# Designing a minibinder against a bacterial CsbD family protein

The binder covered a helical face of a bacterial CsbD family protein, where aromatic and aliphatic side chains lay among charged and polar ones. The starting design, a 76-residue minibinder, met this surface with two helices.

Target sequence: MADGWMDKLKSAAGKVADGAKDLAASTKLKMDISGLQGKIKDAKQEFGVNVYAMLEQGKTIDDITGAFAAVQAAVGEFETQIAAKQEELKKIGDDNA

Starting binder sequence: DEVKKIKEKLRKVLKENFEEFEKIREKFEEPADYLDDESKKKVEKEADKYFRRRIKKLGEELYEILEELRKALKKQ

Folding the sequences together gives this model.
Amino acid sequence: MADGWMDKLKSAAGKVADGAKDLAASTKLKMDISGLQGKIKDAKQEFGVNVYAMLEQGKTIDDITGAFAAVQAAVGEFETQIAAKQEELKKIGDDNA
Amino acid sequence: DEVKKIKEKLRKVLKENFEEFEKIREKFEEPADYLDDESKKKVEKEADKYFRRRIKKLGEELYEILEELRKALKKQ
Repeated sequence: MADGWMDKLKSAAGKVADGAKDLAASTKLKMDISGLQGKIKDAKQEFGVNVYAMLEQGKTIDDITGAFAAVQAAVGEFETQIAAKQEELKKIGDDNA
Repeated sequence: DEVKKIKEKLRKVLKENFEEFEKIREKFEEPADYLDDESKKKVEKEADKYFRRRIKKLGEELYEILEELRKALKKQ
């Protein structure tokens, strides 16, 4: 009887620890996604800074279109990372269902 | 065609924004002799803040137009 009650206490403590672990993991993933979304916005805004500098130098639309490829690649990489982290979040939610 | 329309949209956005930025630059070049030095610095900071905000917004807008152009070129 005493050993059975102690086992229930240990199981309940384990479930609390697992729940805190999942909450910490979910929170980190959400923070990572928010940071990546910020990086996407920063990349687009920096592109504007670069385009204005190009216009001041008398550069053309062809030069600007050429510079877009690098920005598009960086944003695409951030979007891929976001999608992977969203999938991890979904897995944590499904495991707790 | 779709590519031509997107390119014209791009040219228009660039022209309109560059003209507005030149207006802002002209305001920075005018002397404001009736203001003391502290007030001049505050005006310059606010104008710089506005200018930076507009350039950043331009970058976001241009990204959308250029992505639209990239997709249209892929369809051809």

All structures and binding outcomes here were computed, and none was measured. Each variant was made from, and compared with, the best design so far, called the template. Replacements always refer to binder residues.

## Target Y52 and the polar residues nearby

F21Y with R25Y was predicted to reduce affinity sharply. On helix 1, Y21 touched target Y52 as F21 had. However, R25 had hydrogen-bonded to Y52 and formed a salt bridge with target E56, whereas Y25 made no lasting contact. Losing the charge pair probably hurt, though the two replacements were not separated.

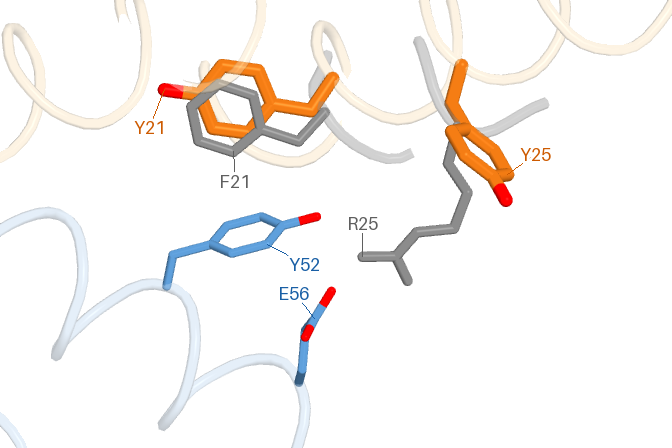
F21Y and R25Y near target Y52 and E56, with old side chains in gray, new ones in orange and target residues in blue. The close-ups each come from a single predicted structure, whose polar contacts are dashed; some don't hold up in repeat predictions, and the text doesn't count them.

For E60L, on helix 2, the bottom line was no real change in predicted binding. Leucine gave up the hydrogen bond to target Q45 but lay against both Q45 and K44, perhaps an even trade. The starting design remained the template.

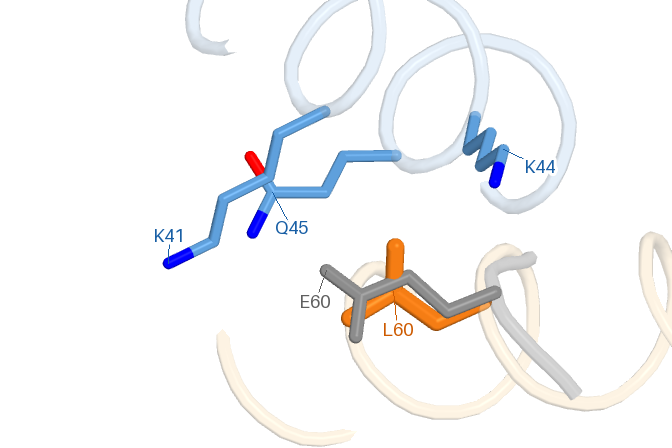
E60L beside target K41, K44 and Q45.

## The target surface facing helix 2

Y63R with E64N sent predicted binding steeply downward. Y63 had nestled among target K44, F68, V71, Q72 and V75, while E64 formed a salt bridge with K44. The variant could not be placed reliably, so its contacts were unknown. Plausibly, arginine suited that largely nonpolar patch poorly, and neutral asparagine could not replace the charge pair.

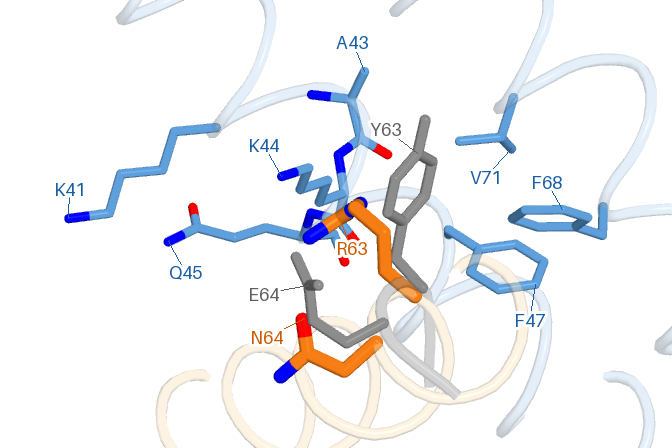
Y63R and E64N laid onto the earlier design's pose, near target residues including K44, F47, F68 and V71.

The R25K and I55A variant was predicted to bind more avidly than the template. K25 kept the salt bridge to target E56 but lost the hydrogen bond to Y52. I55 had touched target G48, V49 and Y52; alanine touched only V49. Binder R52 also gained a salt bridge to target E46 and contact with V49. A smaller side chain may have let the helix settle better, though neither replacement was tested alone. This became the template.

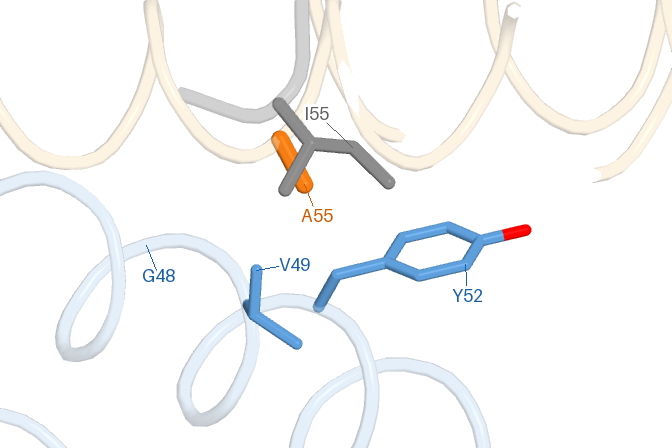
I55A opposite target G48, V49 and Y52.

F51L looked like a better binder still in the prediction. Both phenylalanine and leucine only grazed target Y52, while binder F18 gained contact with target E56. The local contacts did not explain the gain. F51L was carried forward into the template.

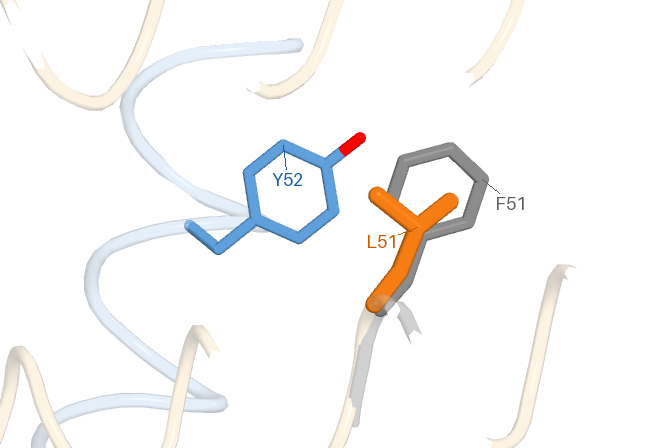
F51L near target Y52.

E22Q with E60L was predicted to be affinity-neutral. Glutamine removed a negative charge near target E56 and made no stable contact. L60 kept contact with target K41 and Q45, adding K44 but losing the Q45 hydrogen bond. Neither replacement was kept.

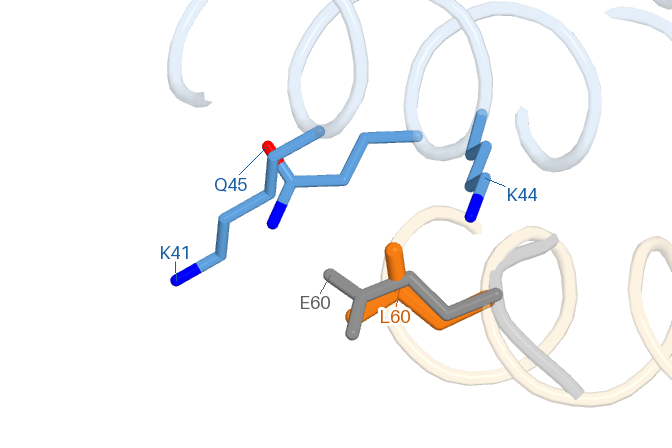
E60L alongside target K41, K44 and Q45.

G59Y came out with far poorer predicted binding. Glycine had sat just within reach of target K44, F47 and G48. Tyrosine pressed against K44, F47, F68 and V71, and contacts shifted elsewhere: binder L14 traded target I61 for L55, binder A55 lost target Y52, and binder K56 lost target Q45. The ring probably forced the binder out of a close fit, despite making contacts of its own.

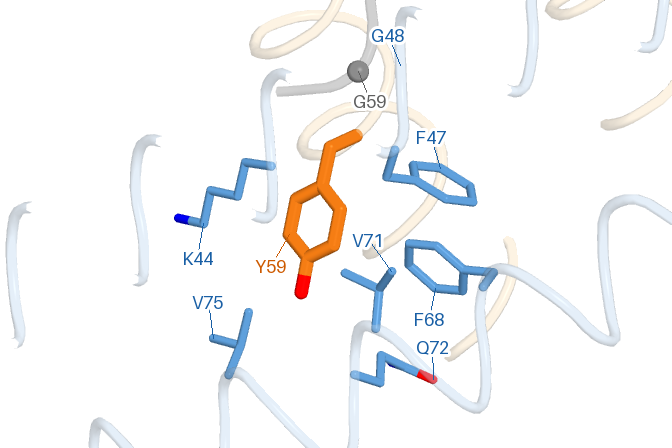
G59Y among target residues including K44, F47, G48, F68 and V71.

D1S with E67V moved predicted binding in neither direction. Position 1 had no persistent target contact either way. E67 had skimmed target F68 and Q72; valine rested against F68. Binder L10, L62 and L66 gained contacts while Y63 lost target Q72, with no net benefit, so the template stayed.

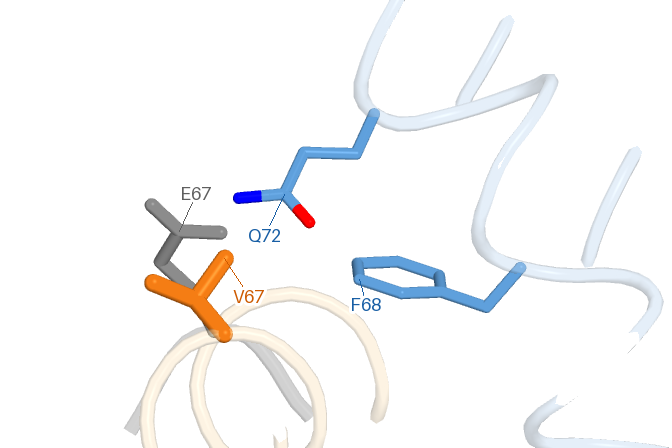
E67V near target F68 and Q72.

The K56Y variant was expected to bind less avidly than the template. Tyrosine kept lysine's contact with target Q45 and added V49, and binder E67 engaged target F68 and Q72, but binder A55 lost target Y52. The rigid ring may have disturbed the fit, although the contacts gave no clear cause.

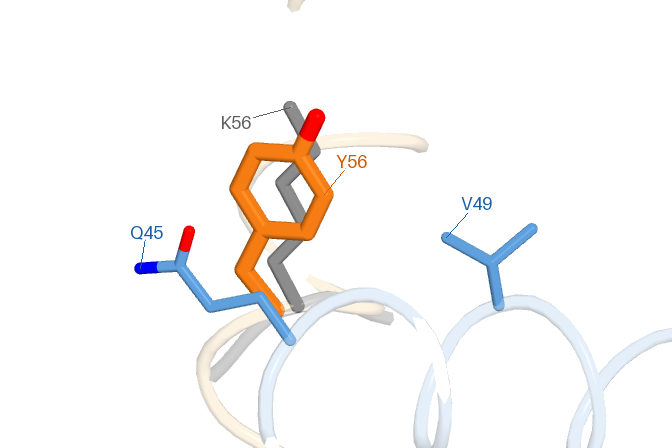
K56Y beside target Q45 and V49.

## Target E56 and the hydrophobic patches

K25R looked neither better nor worse than the template in the model. Arginine formed the same salt bridge with target E56, so either positive residue seemed to serve. K25 stayed, but this reversal suggested that I55A had supplied the earlier gain.

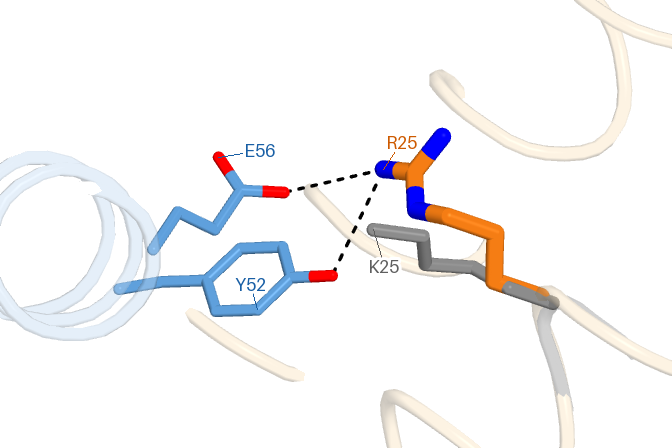
K25R near target Y52 and E56.

Y63F was also predicted to be neutral for affinity and was not adopted. Phenylalanine retained the contacts with target K44, F68, V71, Q72 and V75, suggesting that the hydroxyl was dispensable.

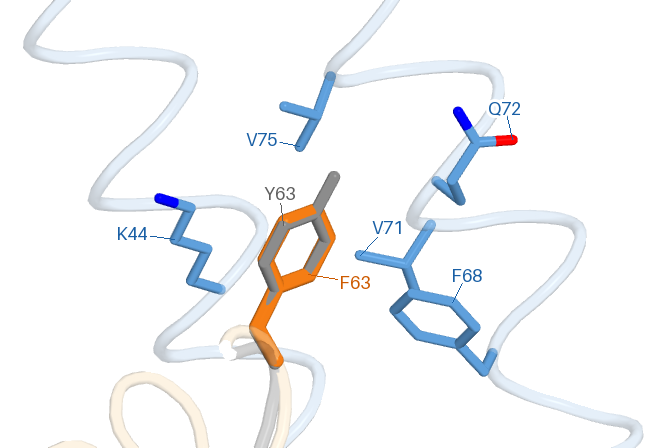
Y63F among target K44, F68, V71, Q72 and V75.

K56E with E67V left predicted binding unaffected, and the template stood. The new glutamate touched target Q45 as lysine had, and V67 again met target F68. Position 56 apparently did not need a positive charge. Binder A55 lost target Y52 here too, so that loss alone was unlikely to explain the K56Y result.

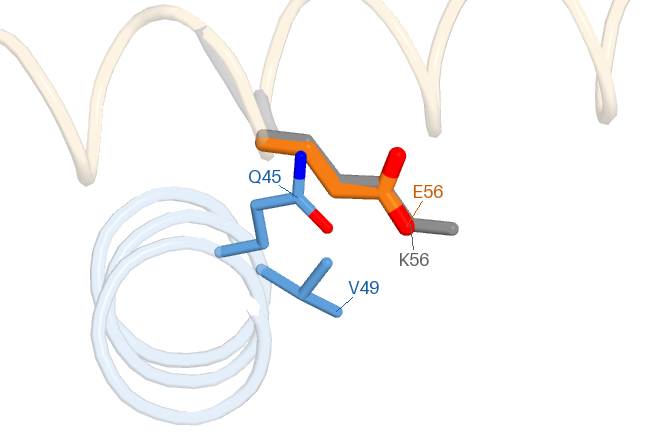
K56E beside target Q45 and V49.

R11N with L62V produced no clear shift in predicted binding. On helix 1, asparagine preserved arginine's contact with target I61. On helix 2, valine met target F47 where leucine had met V51, exchanging one hydrophobic partner for another. Neither was retained.

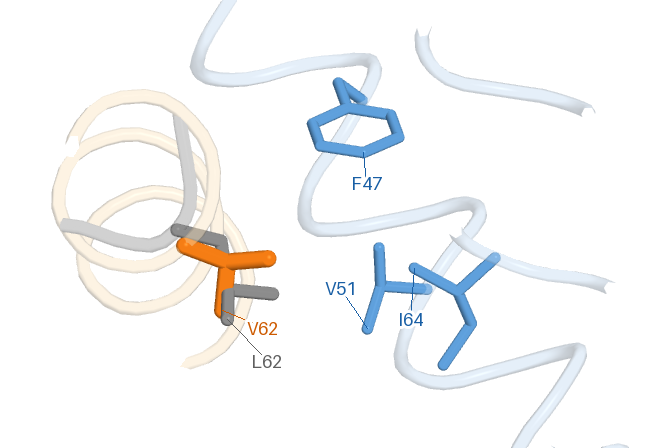
L62V near target F47, V51 and I64.

The K25N and Y63I variant was predicted to bind far less avidly than the template. N25 lost the salt bridge to target E56 and only brushed Y52. I63 touched target K44, F47, F68 and V71 but no longer reached Q72 or V75. Losing the charge, the broad ring or both could have caused the drop.

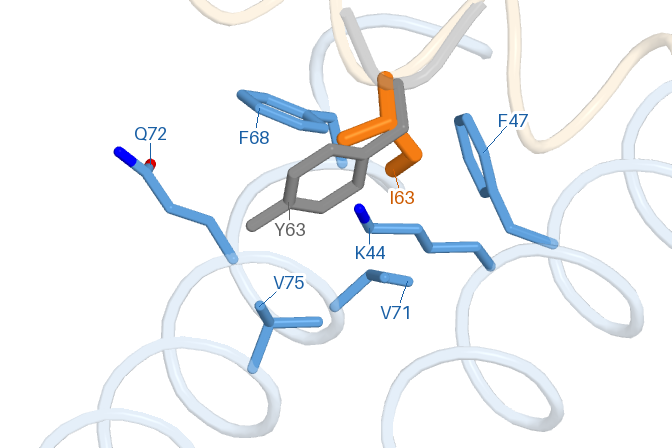
Y63I among target K44, F47, F68, V71, Q72 and V75.

E22Q alone looked no better or worse in the prediction and was not kept. It removed the like-charge pairing with target E56 without forming a stable contact, so any repulsion there was probably weak.

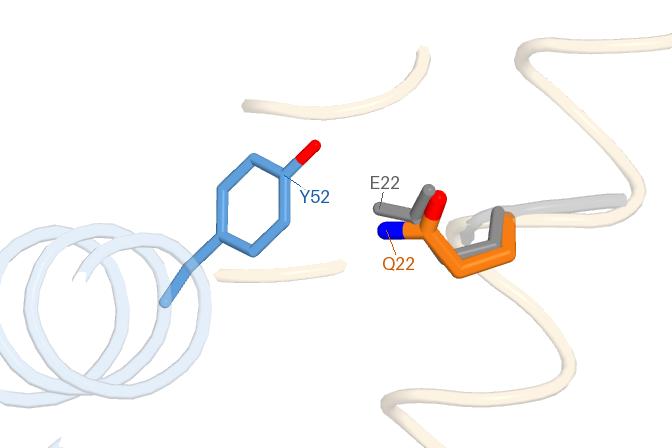
E22Q near target Y52.

E8A with E60L was predicted to be affinity-neutral, leaving the template unchanged. Position 8 had no consistent target contact before or after. L60 again lay against target K41, K44 and Q45, without glutamate's hydrogen bond.

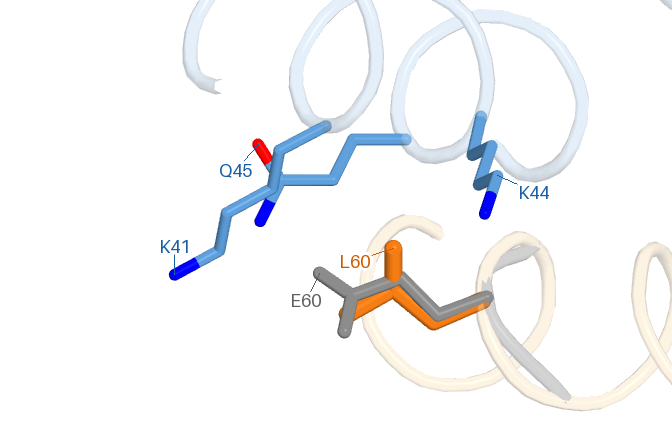
E60L next to target K41, K44 and Q45.

## The whole interface

The best design carried R25K, F51L and I55A. It was predicted to bind better than the starting design, with a confidently modelled interface.

Final binder sequence: DEVKKIKEKLRKVLKENFEEFEKIKEKFEEPADYLDDESKKKVEKEADKYLRRRAKKLGEELYEILEELRKALKKQ

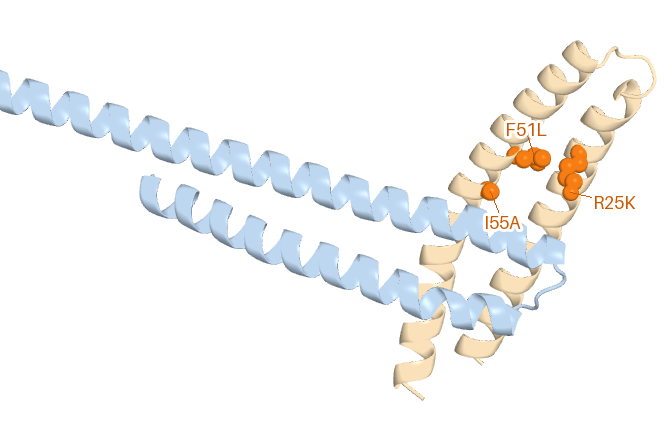
The final complex, with the target in pale blue, the binder in pale orange and side chains that differ from the start as orange spheres.

The predictions favored lysine or arginine at binder position 25, facing target E56, and tyrosine or phenylalanine at 63, over target F68, V71 and V75. Every variant lacking either feature fared far worse, although each also carried another replacement. Near target G48, V49 and Y52, the predictions favored less bulk: glycine at 59, leucine at 51 and probably alanine at 55.

Binder L14, F18, F21 and L66 supplied hydrophobic contacts in both the starting and the best design, and E64 paired with target K44, but their individual importance was not established. Positions 11, 22, 60, 62 and 67 tolerated the replacements tried. The predictions argued against tyrosine at 56 and especially at 59, where reaching more of the target came with weaker computed binding.